The target was UPF0102 protein SAMN02745146_0590, from Cytophagales.

Target sequence: MASAAHLLGQAGEAAAAAHLIAQGYTIVRRNYRYRRAEVDLIAQHGSKLLVFVEVKARSSAQFGHPEEFVTERKRQLFGLAAEQYQEEVDWQGDIRFDILALLQVADGFRINHFEDAFY

Starting nanobody (VHH), numbered sequentially along the chain: EVQLVESGGGLVQAGGSLRLSCAASGFTSGYVGDGWYRQAPGKQRVVVASIFFLGVIDYANSVKGRFTISRDNAKNTVYLQMNSLKPEDTAVYYCARGTYSNGIVKFSWGQGTQVTVSS

Predicted complex (target, then binder):
């Protein structure tokens, strides 16, 4: 049987994007890199909200706190990338940092979406 | 239940082109997008290109500028135009359709079509 890690990598990011689109977001950038920072997905909700998304794989249905998915260094790097992206597109609205936690299930992924999960 | 059938694979010399087709039949509820994936011998299945419900398209870096994903809604068919093929593009290519319901993204997969690029 193919491992969850194998399918979760590339298919998981597609599943995360599909979730956001189904929830009314527009994906504006994928795998954004700035210096040492990397943001898995950048999405827009309406005209006023820009969301920087970290996609994390889970191996079990038991979920810890969202903070357990993101280290302090990752938070700092996320912030740097977010500032750069906002300048790049001259963003005037609000921003939010989200986590999408993915659990592989039969033929797909269950997605727990933690809005405003860190700053 | 949706069924996906890939076609268009084959043997081609480096620098050549192929067009893959993925014909979908059956009913799809909750459609969020289609994608092309590939799996080289001994390697993980990875995403090549995705096309989402509202026309958002994403490509793996290794194929940008060479591959084009498109969709013909009237024929319920997704295409992958592959140009400037390289030996490292040799793989089994799979199409997948994503659906969303109740926090779950599910994928339906085709059986795959072999692409072999000779040097």

Every structure and binding outcome below came from a computed prediction, not a measurement.

## Round 1: V32T

Binder V32, in CDR1, rested against helical target residue A18 and was changed to threonine. Predicted binding was essentially unchanged, so the starting design remained the template, the best design so far and the basis for the next change. T32 still met target A18, probably because threonine has nearly the shape of valine.

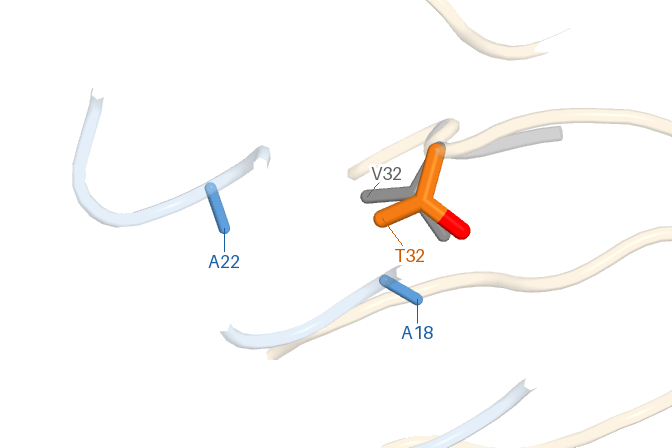
V32T beside target A18 and A22, with the old side chain gray, the new one orange and target residues blue. In every panel, a dashed line is a polar contact in that particular model; the text counts only contacts that most of the models share.

## Round 2: F52L

Leucine replaced binder F52, a CDR2 residue lying against target A17 and I21. There was no clear predicted gain or loss, and the template was retained. L52 touched target I21 and R30. Binder S50 and V56 also gained contacts with R30, and binder F53 with I21, which may have offset the loss of the salt bridge from binder D58 to R30.

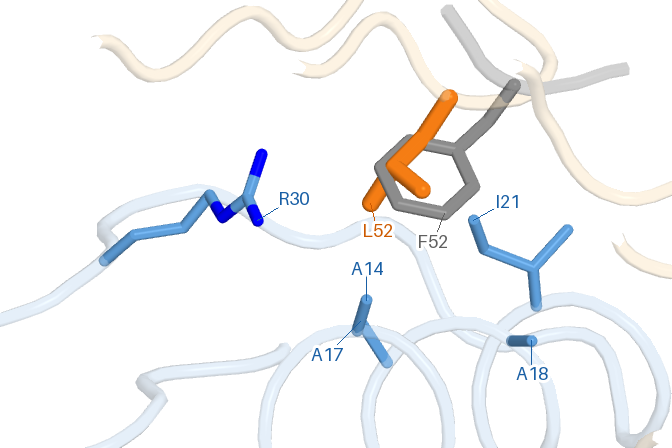
F52L with target A14, A17, A18, I21 and R30.

## Round 3: V105R

In CDR3, binder V105 sat among target A15, A18, H19 and I111, its backbone hydrogen-bonded to that of target F109. Changing it to arginine reduced predicted binding, and valine stayed. The variant could not be placed reliably on the target. A long, charged side chain was probably ill suited to this mostly nonpolar space between helix and strand.

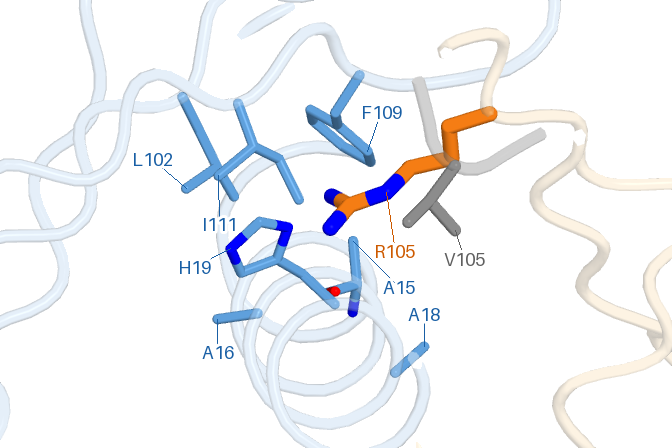
V105R laid onto the template's pose, near target A15, A18, H19, F109 and I111.

## Round 4: F53L

Binder F53, in CDR2, had no consistent contact with the target and was changed to leucine. The variant was predicted to bind more tightly and became the template. L53 only grazed target I21. A smaller aliphatic side chain may have fitted more easily beside the helix, but so faint a contact did not explain the gain.

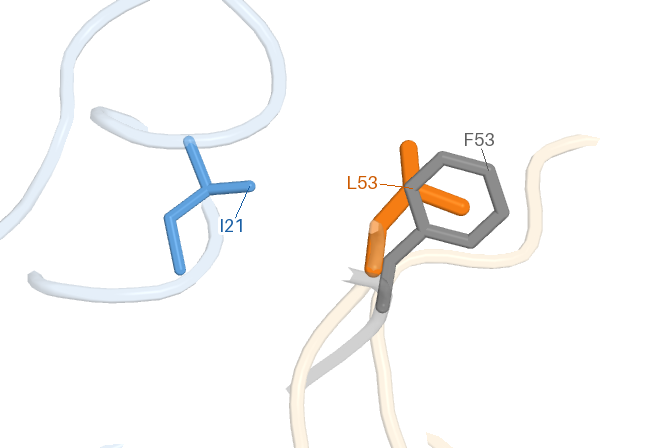
F53L beside target I21.

## Round 5: F107Y

Tyrosine added a hydroxyl to binder F107, a CDR3 residue that lay against target A11, A14, A15 and F109 and made a backbone hydrogen bond with target D107. The result was a large predicted loss, and the change was dropped. No dependable pose emerged. In this template, the hydroxyl may have been forced against the helix's alanines with no polar partner.

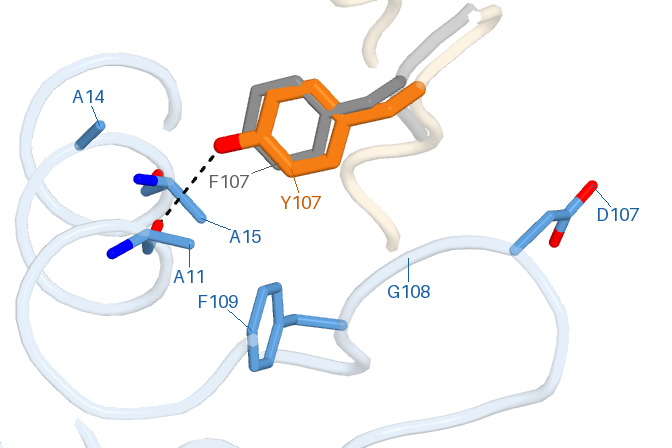
F107Y among target A11, A14, A15, D107, G108 and F109.

## Round 6: Y100K

Binder Y100, in CDR3, hydrogen-bonded to target H19 and Q23 and leaned on H19 and A22. With lysine in its place, the design was predicted to bind far more weakly, so tyrosine was kept. The complex could not be modelled with confidence. A flexible, charged chain probably could not supply the ring's flat surface or its well-positioned hydroxyl.

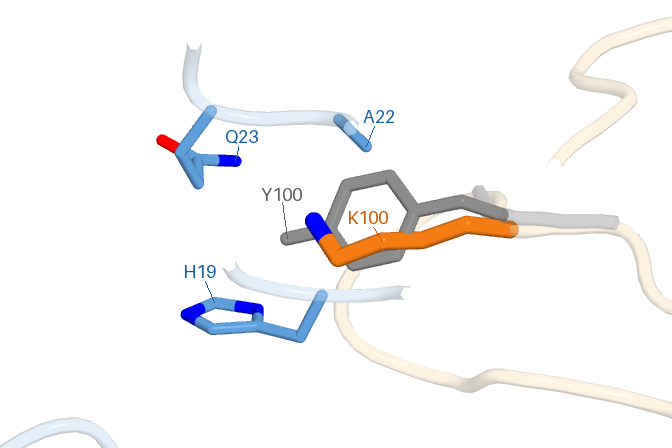
Y100K with target H19, A22 and Q23.

## Round 7: F52R

Binder F52, which in this template touched target A17, A18 and I21, was changed to arginine. Predicted binding was sharply reduced, and the template stood. The variant's position on the target was uncertain, but repulsion from the nearby, positively charged target R30 was a plausible cause, since neutral leucine had been tolerated.

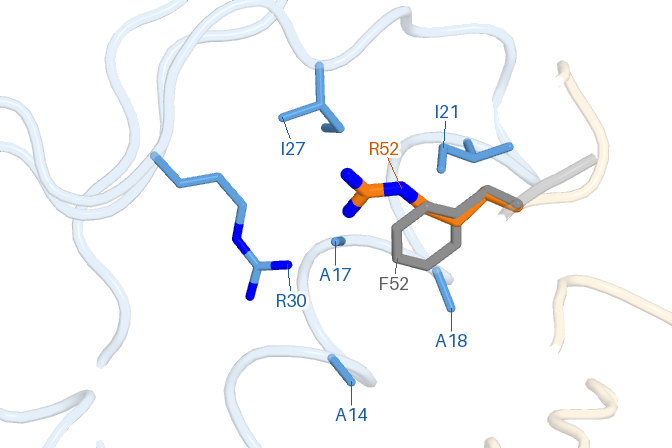
F52R laid onto the template's pose, near target A17, A18, I21 and R30.

## Round 8: G103N

Asparagine replaced binder G103, in CDR3, whose backbone paired with that of target strand residue I111. This brought a predicted gain and was carried forward alongside F53L. N103 kept the same backbone hydrogen bond, and no new contact accounted for the result. Replacing flexible glycine may have steadied the loop in its strand-pairing shape.

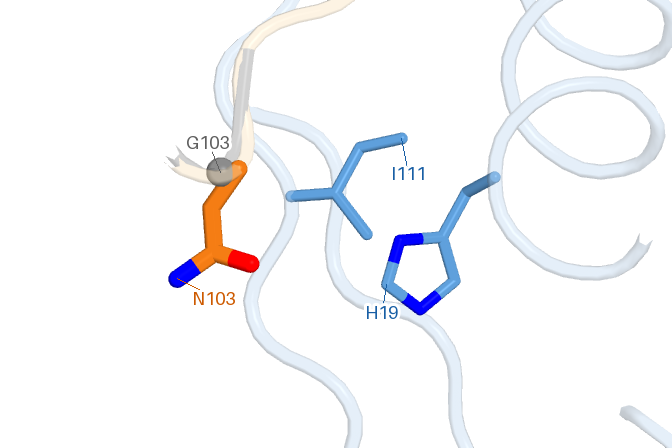
G103N beside target H19 and I111.

## Round 9: V105L

Binder V105, now touching target A15 and A18 and still paired with the backbone of target F109, was lengthened to leucine. A large predicted loss followed, and the change was discarded. There was no trustworthy pose to inspect. Taken with V105R, this suggested that the site favored valine's compact, β-branched shape, which also suits an extended backbone, and that being hydrophobic was not enough.

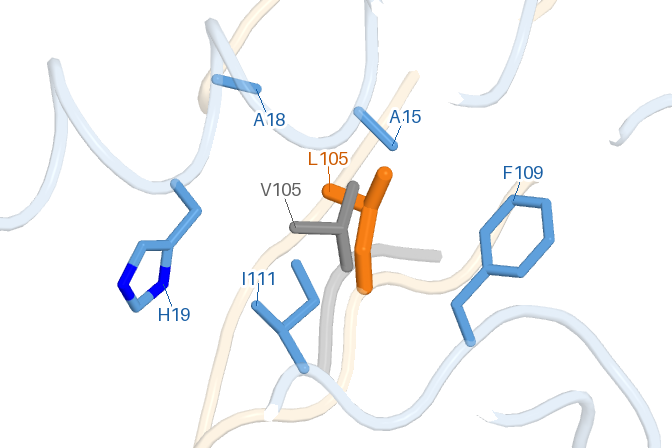
V105L among target A15, A18, H19, F109 and I111.

## Round 10: F52D

Binder F52, resting on target A17 and I21, was changed to aspartate. Predicted binding improved, and this variant became the template.

The pose shifted. D52 touched target A14 and formed a salt bridge with target R30, while binder D58 lost its own. Binder V32 gained contact with target A14, and binder L53 with A14 and A18. In exchange, binder Y100 lost its hydrogen bond to target Q23, and binder V105 left target A18. Charge offered a likely reading of the series at position 52: near target R30, a neutral replacement was tolerated, a positive one penalized and a negative one favored. The new helix contacts may also have contributed.

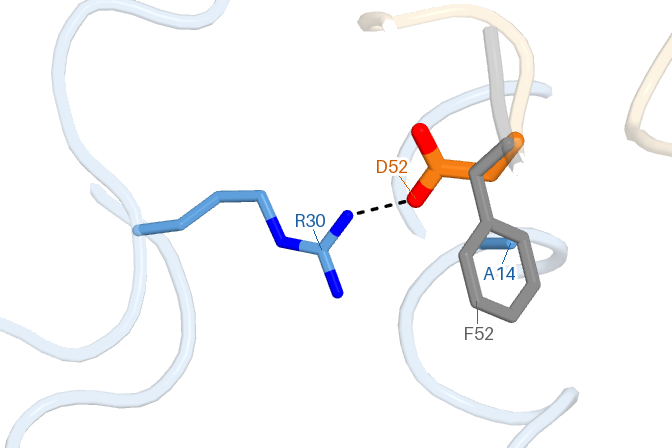
F52D with target A14 and R30, the previous binder laid onto the new pose.

## Round 11: K106H

Histidine replaced binder K106, a CDR3 residue that only brushed target D107 and G108. Predicted binding stayed about level, and lysine was retained. H106 kept a faint contact with target D107, while binder L53 traded target I21 for A17. The lysine's charge apparently contributed little, despite the acidic residue nearby.

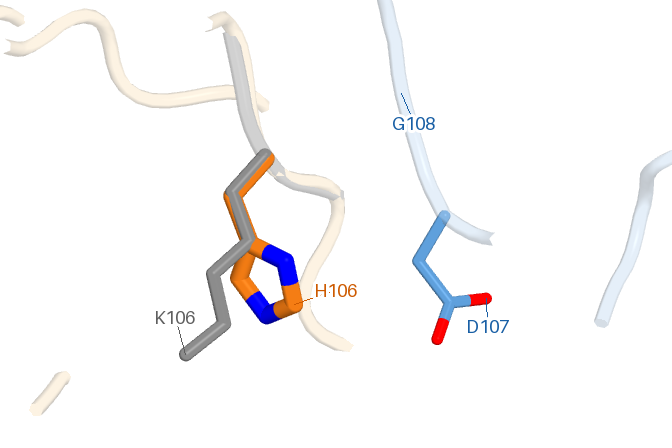
K106H beside target D107 and G108.

## Round 12: Y100H

Binder Y100 now lay against target A18, H19, A22 and I111, with a hydrogen bond to H19. It was changed to histidine. The variant was predicted to bind more weakly and was set aside.

H100 kept the hydrogen bond and the contacts with target H19 and A22, but no longer reached A18 or I111. The pose moved: binder V46 and V47 met target Q10, binder V32 slid from target A14 to A22, and binder D52 lost both A14 and its salt bridge to R30. The larger tyrosine ring probably helped hold the binder in register across helix and strand.

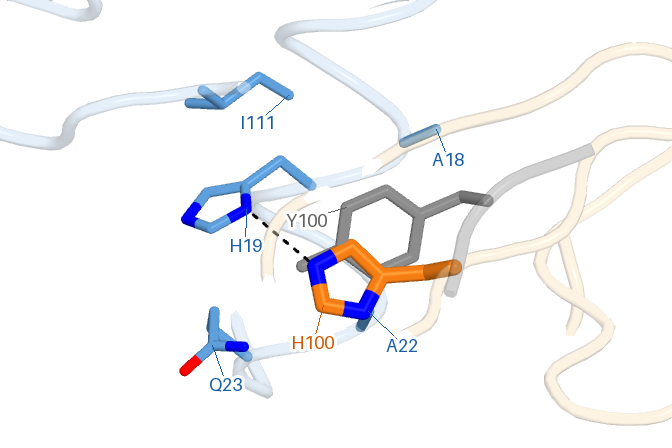
Y100H with target A18, H19, A22, Q23 and I111.

## Round 13: I104S

Binder I104, in CDR3, made only glancing contact with target F109 and was changed to serine. This made little difference to predicted binding, and the template was kept. S104 lightly touched target F109 and R110, and binder L53 lost contact with target I21. Tolerance of a small polar residue suggested that this side chain, unlike neighboring V105, lay at the edge of the interface.

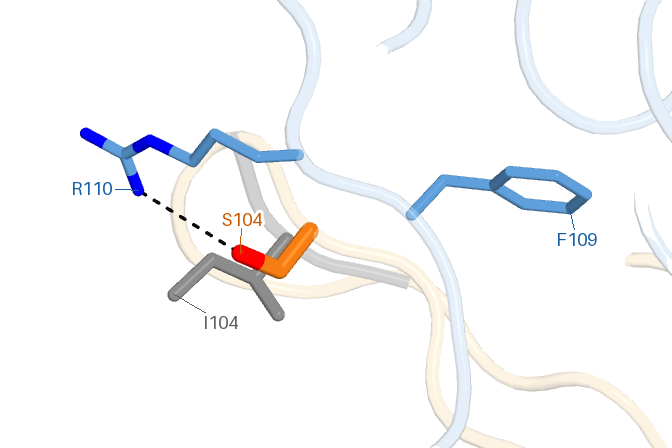
I104S beside target F109 and R110.

## Round 14: Y59S

Serine replaced binder Y59, a CDR2 residue with no lasting target contact. The variant was predicted to bind about as well as the template and was not adopted. S59 did not engage the target either, which probably explained why removing the ring mattered so little.

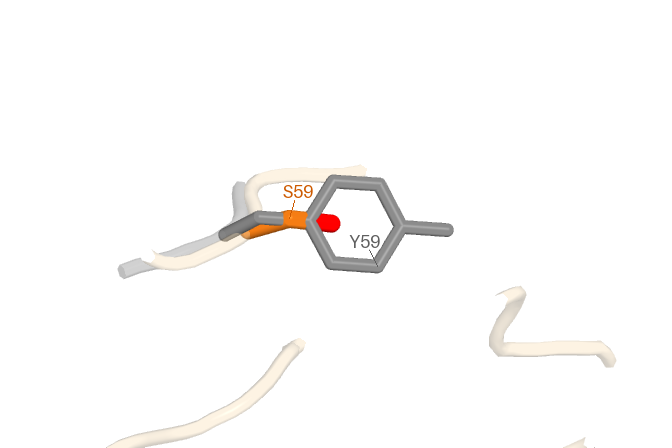
Y59S, with no target residue close enough to be drawn.

## Round 15: F107Y

Binder F107 was again changed to tyrosine, this time in a template where it touched target L7, D107, G108 and F109 and kept its backbone bond to D107. Predicted binding was roughly unchanged, and phenylalanine stayed. Y107 retained that bond and lay against target L7, G108 and F109. The contrast with round 5 probably reflected the shifted pose: the ring no longer pressed on target A11, A14 and A15, which may have left room for a hydroxyl.

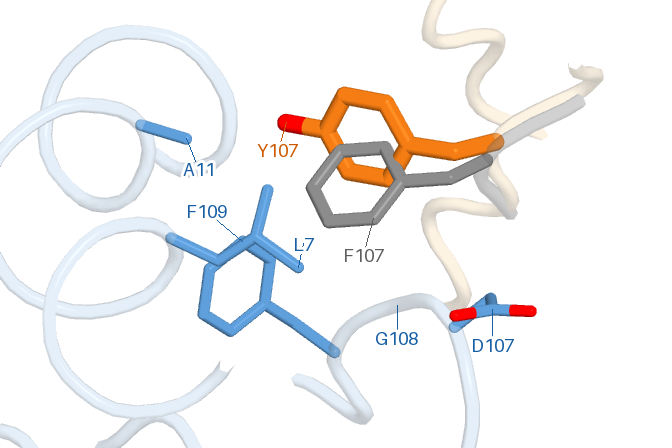
F107Y with target L7, A11, D107, G108 and F109.

## Round 16: D58E

Binder D58, in CDR2, now just reached target Q10 and was extended to glutamate. Neither a clear predicted gain nor a loss resulted, so the template stood. The longer E58 made fuller contact with target Q10, but this meeting of polar side chains apparently added little.

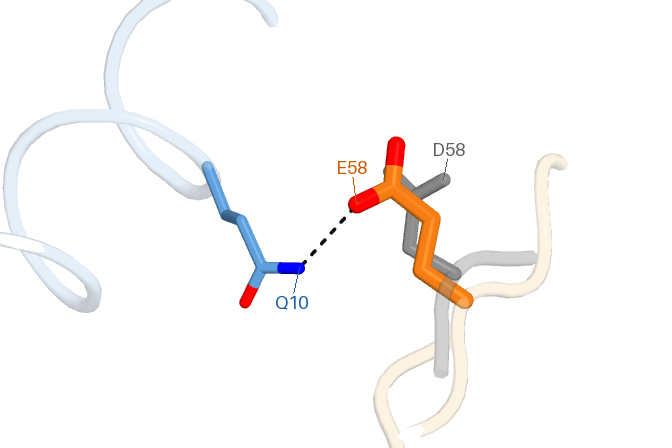
D58E beside target Q10.

## The best design and what the predictions favored

The best design overall was the template from round 10, carrying F53L, G103N and F52D. It was predicted to bind far more tightly than the start, with moderate confidence in its modelled interface.

Final sequence: EVQLVESGGGLVQAGGSLRLSCAASGFTSGYVGDGWYRQAPGKQRVVVASIDLLGVIDYANSVKGRFTISRDNAKNTVYLQMNSLKPEDTAVYYCARGTYSNNIVKFSWGQGTQVTVSS

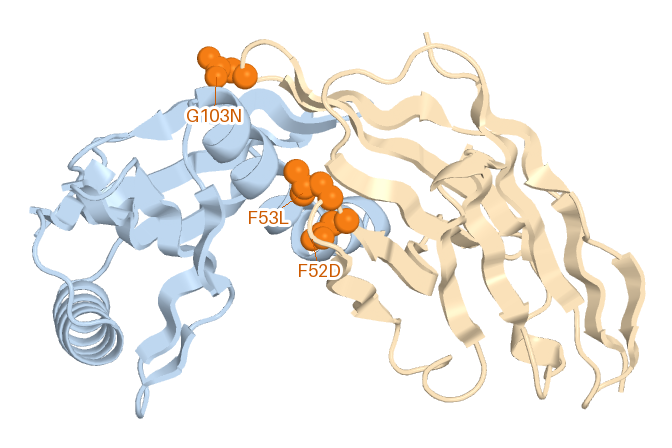
The whole final complex, with the target pale blue, the binder pale orange and the side chains changed by F52D, F53L and G103N as orange spheres.

The predictions favored a binder whose CDR3 ran along the target's D107 to I111 segment, with backbone hydrogen bonds from binder positions 103, 105 and 107, while its side chains covered the adjacent helical surface. Within that loop, they favored tyrosine at 100 to span target H19, A22 and I111, asparagine over glycine at 103, and compact valine at 105 against target A15 and F109. In the final model, binder N103 also hydrogen-bonded to target H19. At binder position 107, phenylalanine suited both poses, whereas tyrosine was tolerated only in the later one.

In CDR2, the predictions favored an acidic side chain at 52 to pair with target R30, and leucine over phenylalanine at 53, which ended up against target A14, A18 and I21. The changes tried at binder positions 32, 58, 59, 104 and 106 made little predicted difference. The choices to avoid were arginine at 52, longer side chains at 105, lysine or histidine at 100, and a hydroxyl at 107 when the ring faced the target's alanines.